The target is a bacterial 4-carboxymuconolactone decarboxylase: MSNDKSDNVFFDLGLQVRKEVLGAAYVDNTLNQSSDFDREFQRWITSTAWGAIWGRTELSLRDRSLITITQLASLGNLEELALHLRATKNTGLSKSDVKEALMQVGVYSGVPAANAAFRIAKKVFEEMED

The starting antibody Fv, numbered sequentially along each chain: VH: QVQLQESGPGLVKPSETLSLTCTVSGFSFYKNDKHWVRQAPGKGLEWLGVIFPDGSKNYNTPFTSRLTISVDTSKNQFSLKLSSVTAADTAVYYCARDNYNGGFHWGQGTLVTVSS VL: EIVLTQSPDFQSVTPKEKVTITCRASQSVSKYLHWYQQKPDQSPKLLIKHATTLLSGIPSRFSGSGSGTDFTLTINSLEAEDAATYYCQQEESLPLTFGQGTKLEIK

Backbone model:
Amino acid sequence: MSNDKSDNVFFDLGLQVRKEVLGAAYVDNTLNQSSDFDREFQRWITSTAWGAIWGRTELSLRDRSLITITQLASLGNLEELALHLRATKNTGLSKSDVKEALMQVGVYSGVPAANAAFRIAKKVFEEMED
Amino acid sequence: QVQLQESGPGLVKPSETLSLTCTVSGFSFYKNDKHWVRQAPGKGLEWLGVIFPDGSKNYNTPFTSRLTISVDTSKNQFSLKLSSVTAADTAVYYCARDNYNGGFHWGQGTLVTVSS
Amino acid sequence: EIVLTQSPDFQSVTPKEKVTITCRASQSVSKYLHWYQQKPDQSPKLLIKHATTLLSGIPSRFSGSGSGTDFTLTINSLEAEDAATYYCQQEESLPLTFGQGTKLEIK
Repeated sequence: MSNDKSDNVFFDLGLQVRKEVLGAAYVDNTLNQSSDFDREFQRWITSTAWGAIWGRTELSLRDRSLITITQLASLGNLEELALHLRATKNTGLSKSDVKEALMQVGVYSGVPAANAAFRIAKKVFEEMED
Repeated sequence: QVQLQESGPGLVKPSETLSLTCTVSGFSFYKNDKHWVRQAPGKGLEWLGVIFPDGSKNYNTPFTSRLTISVDTSKNQFSLKLSSVTAADTAVYYCARDNYNGGFHWGQGTLVTVSS
Repeated sequence: EIVLTQSPDFQSVTPKEKVTITCRASQSVSKYLHWYQQKPDQSPKLLIKHATTLLSGIPSRFSGSGSGTDFTLTINSLEAEDAATYYCQQEESLPLTFGQGTKLEIK
């Protein structure tokens, strides 16, 4: 039962989508490790980012994943980039799709950002083979 | 292909600390979720805990005061320490990796017996 | 904690017959339910992930179905090598939990 005031109509959808994209056990751990300090924020991003935006069907999870990766690479948010590169197994992006996206980052956001993103993507894809 | 191999003492005295190491070979160590599970003789599977790629950990409730899971990335190893063991801790201990919530791939298991 | 209850605990089955094993969760685990096979003196082997997805290298006679709280593992035409204990496992929420196991024997 979820009676938290940060749990609006998008919360249940957001939790479902967040778990599908990032991994159910990982998401559960993230929420369980929150304290009184950050619990409302974590539940709020579940409702807003994951429910209200990622939960929209106008773009597929694949397309949203691709957009997110390019934004994170361009902004240099490398830890979050690594997380979302792992997520491509769940969202359906290929290594080739990611390569093309990072090439685009190089043109529009600069070679240093793209170079850093390529290094991380190489490590993540090395680790994702099964 | 990725392989996991448990190692450590097969016999541990009561009240001491059980210590096991899982060596991961092959291509992937750094981004898997790393788990420990045990199985008492003739019994079912019991999940002990996990360490996630970001270093965060979660231990099953009965073990929170006795269990430590750690990682040594330089050796491609992760470890289990279970303190204050009793005969009830006798089991086959498995390490496992989980690739993005997609189910466990298991090591071969190692029997640890807690006896005087 | 989510409790997984398997049925039956034990079944003796004639080769070539269809076998059905069920797993019921005490609360919804969505699709995050996996099936493992464990033969004597061996580690568990992942058969099916996310309720329905058969792993590469697993014979097509194995299939999984269900979502939410009720799940089924089906062996469409049992082979002698399928004698083993089968476990369901949820990965919806921590702590991760397993069913109590279903042991299959060949008649």

All structures here, and every gain or loss in binding, come from computation and have not been checked by experiment.

What happens when heavy F52N puts a small polar side chain in CDR-H2?

Result: The variant is a far poorer predicted binder than the start. Heavy Phe52 lies against target Ala25, Tyr26 and Asn29. The variant cannot be placed reliably, but asparagine probably fails to cover this helical surface as the ring does.

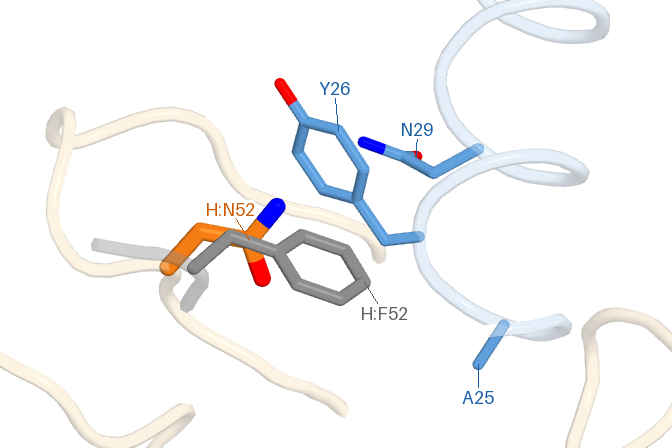
Heavy F52N is overlaid on the earlier pose near target Ala25, Tyr26 and Asn29, with the old side chain gray, the new one orange and the target blue. Here and below, any dashes link polar atoms that lie close in one sampled model; the text goes by what most predictions agree on, which may be fewer bonds.

How does a small hydrophobic residue fare at the same position, in heavy F52V?

Result: This too is strongly disfavored by the calculation, and its binding geometry is uncertain. Valine is nonpolar but short and branched, so the two steps together suggest that the site needs the reach and flat face of a ring.

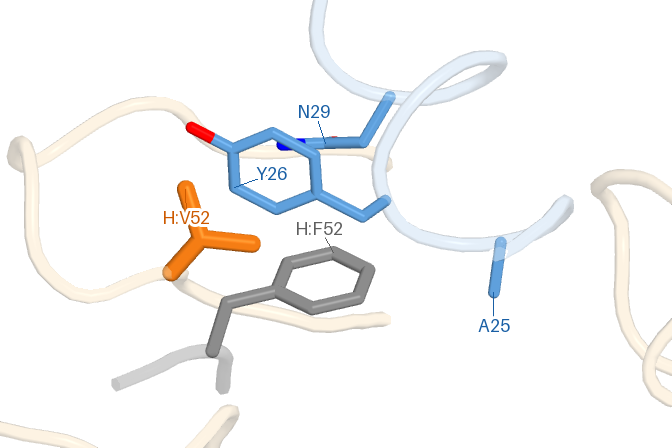
Heavy F52V is shown beside target Ala25, Tyr26 and Asn29.

What does light E91W + S93H do in CDR-L3?

Result: The modelled interaction gets weaker. Light Glu91 shares a backbone hydrogen bond with target Ala25, while light Ser93 only grazes target Asp28. Two bulky rings may crowd this close approach, but the variant has no dependable structure, and neither mutation can be blamed alone.

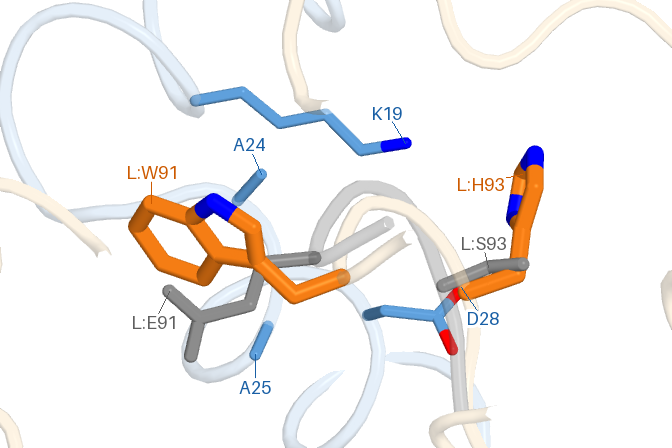
Light E91W + S93H appears with target Lys19, Ala24, Ala25 and Asp28.

What follows from introducing two serines, with heavy Y30S + light T52S?

Result: The pair is predicted to be harmless but no help, so the start remains the running best. In CDR-H1, heavy Tyr30 only brushes target Lys123 and Glu127, and the serine replacing it hydrogen-bonds to that glutamate, plausibly an even trade. Light position 52, in CDR-L2, makes no lasting contact with either side chain.

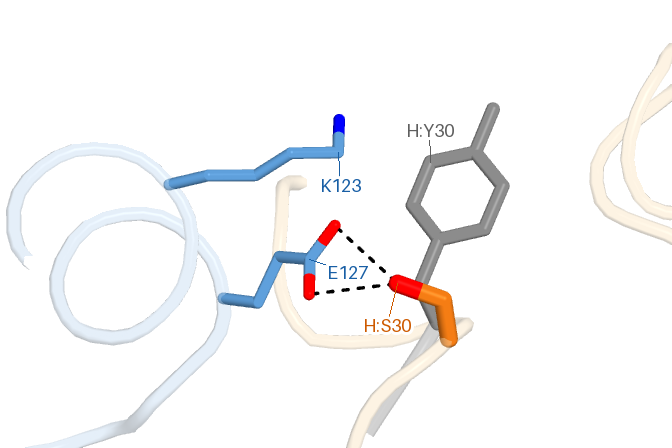
Heavy Y30S is drawn next to target Lys123 and Glu127.

How does CDR-L3 respond to the larger side chain of light L94Y?

Result: The variant is expected to be a much weaker binder. Light Leu94 rests against target Asn29, and its backbone hydrogen-bonds to target Asp28. Tyrosine may be too large to preserve that fit, though no trustworthy pose is available to show it.

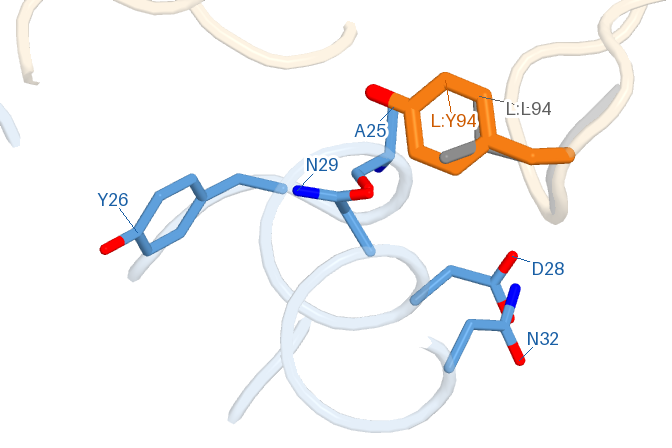
Light L94Y is superimposed on the earlier pose among target Ala25, Tyr26, Asp28, Asn29 and Asn32.

What if two tyrosines are replaced together, in heavy Y30D + light Y32L?

Result: This step is predicted to be very harmful. In CDR-L1, light Tyr32 covers target Lys19 and Ala24 and hydrogen-bonds to the backbone of target Glu20, which a leucine side chain cannot do. Heavy Asp30 would also bring negative charge near target Glu127. Either could matter, and the variant's own contacts are unresolved.

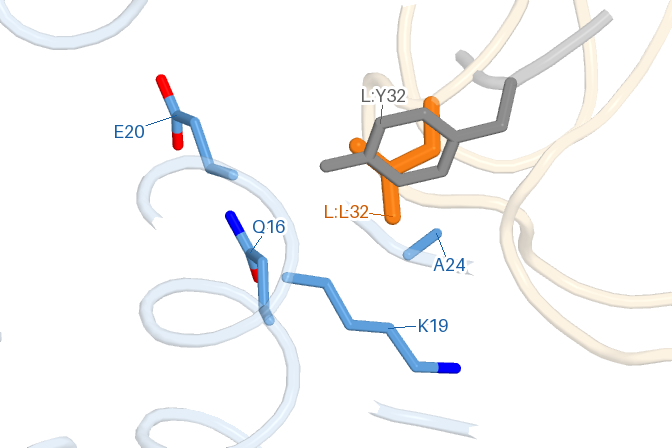
Light Y32L is seen with target Gln16, Lys19, Glu20 and Ala24.

What is the effect of adding a hydroxyl in CDR-H1, with heavy F27Y?

Result: Predicted binding is essentially unchanged, and the mutation is not kept. Both rings lean on target Glu126. Light Tyr32 gains a hydrogen bond to target Glu20, with no evident benefit.

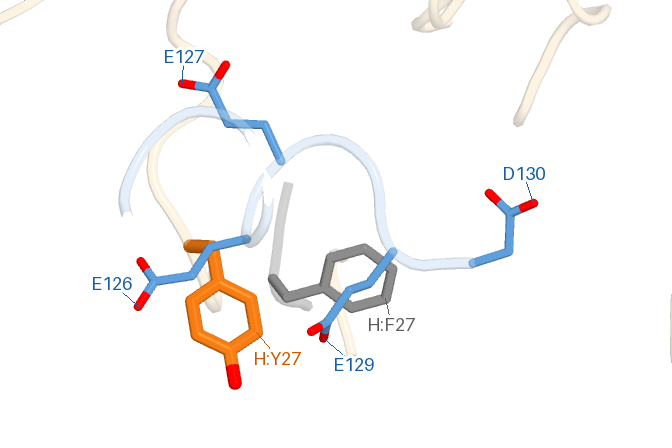
Heavy F27Y is shown near target Glu126, Glu127, Glu129 and Asp130.

What comes of making CDR-H1 and CDR-H3 less polar, with heavy K31V + Y100F?

Result: The modelled interaction gets much stronger, and this becomes the running best. Heavy Lys31 offers only a backbone hydrogen bond to target Glu127. Valine keeps it, adds another to target Arg86, and nestles among target Arg86, Val124, Glu127 and Met128. A compact nonpolar group probably suits this patch better than a positive charge beside an arginine.

At heavy position 100, the ring stays on target Arg86 but exchanges target Lys89 and Met128 for Asn90. Nearby, heavy Phe29 gains a backbone hydrogen bond to target Glu127 and heavy Tyr30 reaches target Ala82, while light Glu91 loses its bond to target Ala25. The two mutations arrive together, so the credit belongs to the pair.

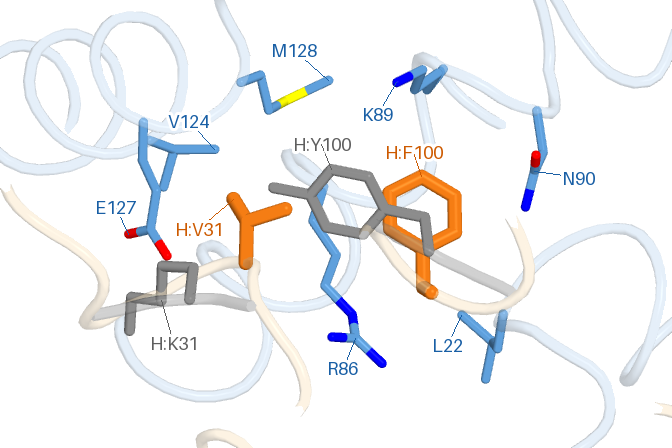
Heavy K31V + Y100F is drawn with target Leu22, Arg86, Lys89, Asn90, Val124, Glu127 and Met128.

What does an added hydroxyl do further along CDR-H3, in heavy F104Y?

Result: The mutation is predicted to be helpful and is carried forward. Neither ring touches the target consistently, so direct contacts do not explain the gain. Heavy Asn101 moves from target Gly23, Ala24 and Ala25 to target Lys89, which hints at a change in how the loop sits.

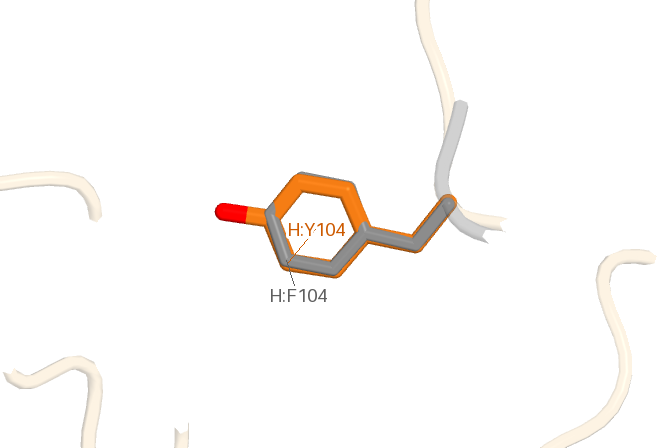
Heavy F104Y is shown with no target residue close enough to draw.

How does the interface take the extra bulk of heavy S56Y + F100W?

Result: The calculation strongly disfavors the pair. In CDR-H2, heavy Ser56 hydrogen-bonds to target Asn29, whereas tyrosine merely skims target Asn29 and Gln33. Heavy Trp100 keeps phenylalanine's contacts with target Arg86 and Ala87 but trades target Lys89 for Leu22. The lost bond, the larger ring or both may be responsible.

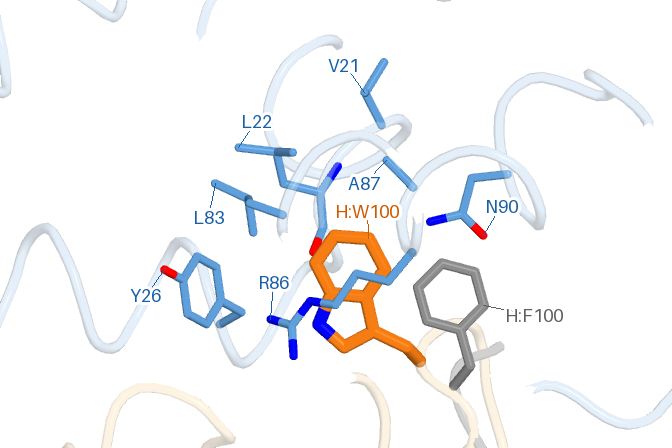
Heavy F100W appears among target Val21, Leu22, Tyr26, Leu83, Arg86, Ala87 and Asn90.

What does heavy Y30S do on its own in the running best?

Result: It gives a poorer predicted binder and is set aside. Heavy Tyr30 now lies against target Ala82, Lys123 and Val124, and serine retains only the backbone hydrogen bond to target Glu127. Among other shifts, heavy Asp54 loses its bond to target Tyr26. The earlier step containing this mutation was probably neutral because the ring then had little contact to lose.

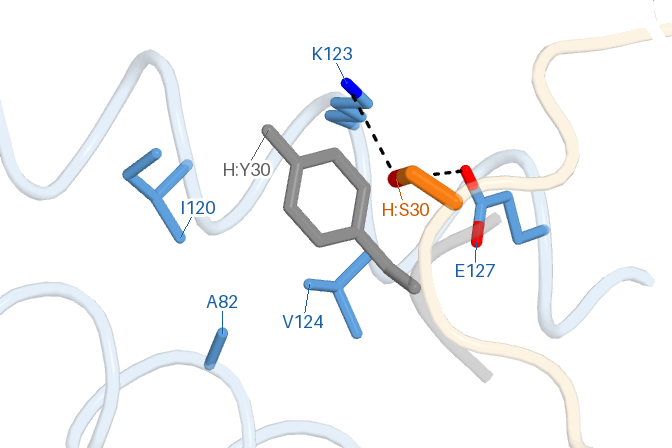
Heavy Y30S is shown with target Ala82, Ile120, Lys123, Val124 and Glu127.

What happens when heavy F100E + N101Y places an acid and a new ring in CDR-H3?

Result: The variant is expected to bind more weakly than the running best. Heavy Phe100 sits against target Arg86, Ala87 and Lys89, but glutamate finds no stable partner despite those positive charges. Heavy Asn101 rests on target Lys89, while tyrosine only grazes target Lys89 and Asn90. Lost packing is a likely cause, since arginine and lysine have long carbon stems that can support a ring.

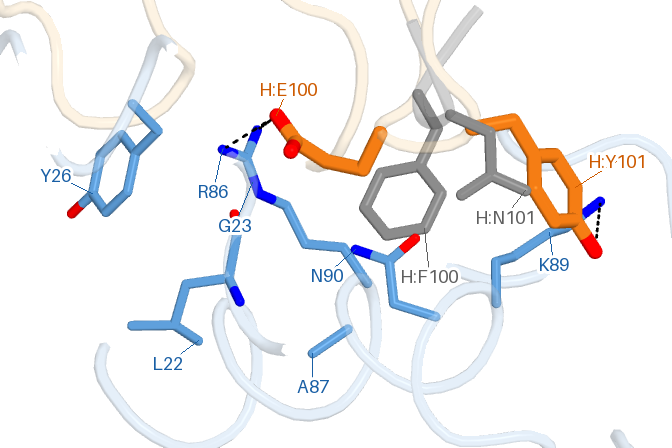
Heavy F100E + N101Y is seen beside target Leu22, Gly23, Tyr26, Arg86, Ala87, Lys89 and Asn90.

What if CDR-H3 gains an acid and CDR-L3 gives one up, in heavy G103D + light E92N?

Result: The pair is favored by the calculation and joins the running best. Light Asn92 replaces glutamate's salt bridge to target Lys19 with a hydrogen bond and keeps the backbone bond. Heavy Gly103 has no regular contact, whereas aspartate just reaches target Lys89, perhaps adding some charge attraction. Heavy Asn101 leaves that lysine to hydrogen-bond with target Asn90, and heavy Asn99 bonds to the backbone of target Glu127. These bonds may account for the gain, but each mutation's share is unknown.

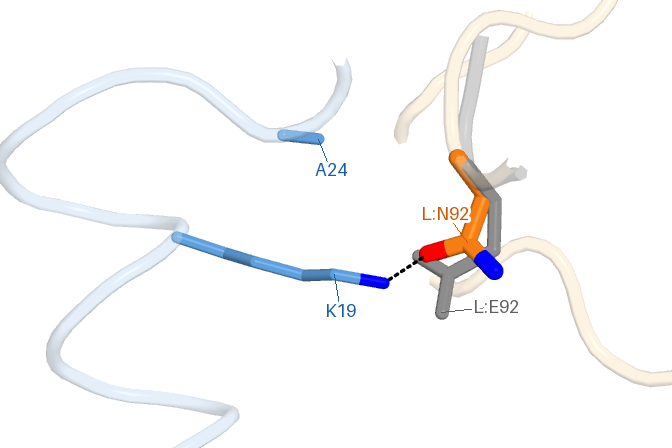
Light E92N is drawn with target Lys19 and Ala24.

How does CDR-H1 fare with the more polar side chains of heavy F27H + V31Q?

Result: The modelled interaction weakens, and neither mutation is kept. Heavy Phe27 lies along target Glu126 and Glu127, while histidine bonds to the backbone of target Glu126 and leans on target Asp130. Heavy Gln31 hydrogen-bonds to target Arg86 but lacks valine's backbone bonds and its contact with target Met128. Heavy Phe29 and Asn32 also lose their bonds to target Glu127. New contacts, including a salt bridge from heavy Asp98 to target Lys89, apparently do not compensate.

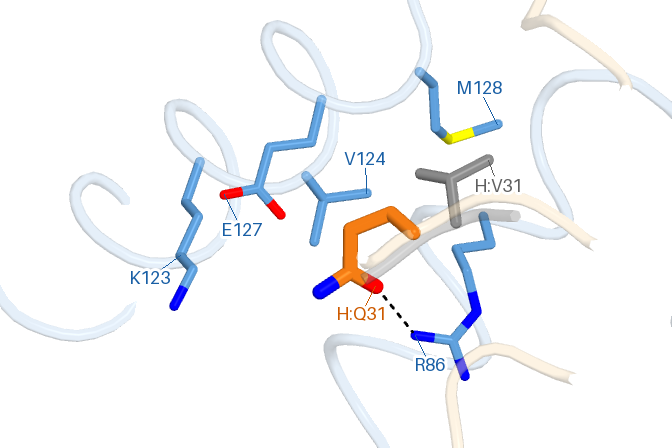
Heavy V31Q is shown among target Arg86, Lys123, Val124, Glu127 and Met128.

The best design overall, a far better predicted binder than the start, carries heavy K31V + Y100F + G103D + F104Y and light E92N: VH: QVQLQESGPGLVKPSETLSLTCTVSGFSFYVNDKHWVRQAPGKGLEWLGVIFPDGSKNYNTPFTSRLTISVDTSKNQFSLKLSSVTAADTAVYYCARDNFNGDYHWGQGTLVTVSS VL: EIVLTQSPDFQSVTPKEKVTITCRASQSVSKYLHWYQQKPDQSPKLLIKHATTLLSGIPSRFSGSGSGTDFTLTINSLEAEDAATYYCQQENSLPLTFGQGTKLEIK

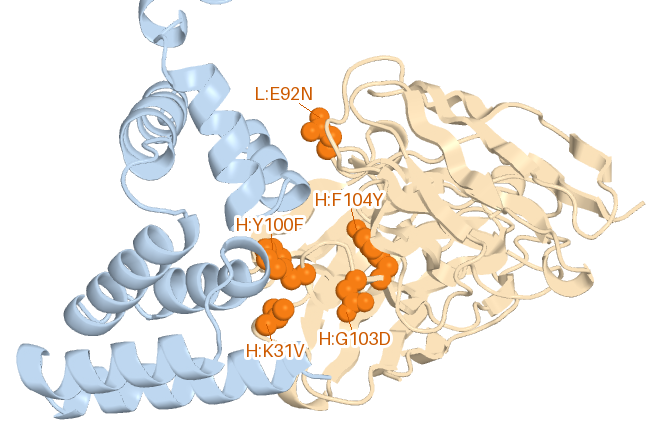
The whole final complex shows the target in pale blue and the binder in pale orange, with side chains that differ from the start as orange spheres.

Against this target, the predictions favor nonpolar side chains around target Arg86: a compact valine at heavy 31 together with phenylalanine at heavy 100, alongside the salt bridge from heavy Asp33. In that setting they prefer tyrosine to serine at heavy 30, with the CDR-H1 backbone bonded to target Glu127. On the helix bearing target Ala25 to Asn29, they favor phenylalanine at heavy 52 and leucine at light 94, with small polar residues at heavy 54, 56 and 58 supplying hydrogen bonds. Tyrosine at heavy 104 appears to help indirectly, and heavy Asp103 and light Asn92 are favored as a pair.

The clearest things to avoid, by the same predictions, are shrinking heavy 52 and putting a large ring at light 94. Paired mutations also argue, less specifically, against extra bulk at heavy 56 and 100 or light 91 and 93, against losing light Tyr32, and against polar replacements for heavy Val31 or Phe100.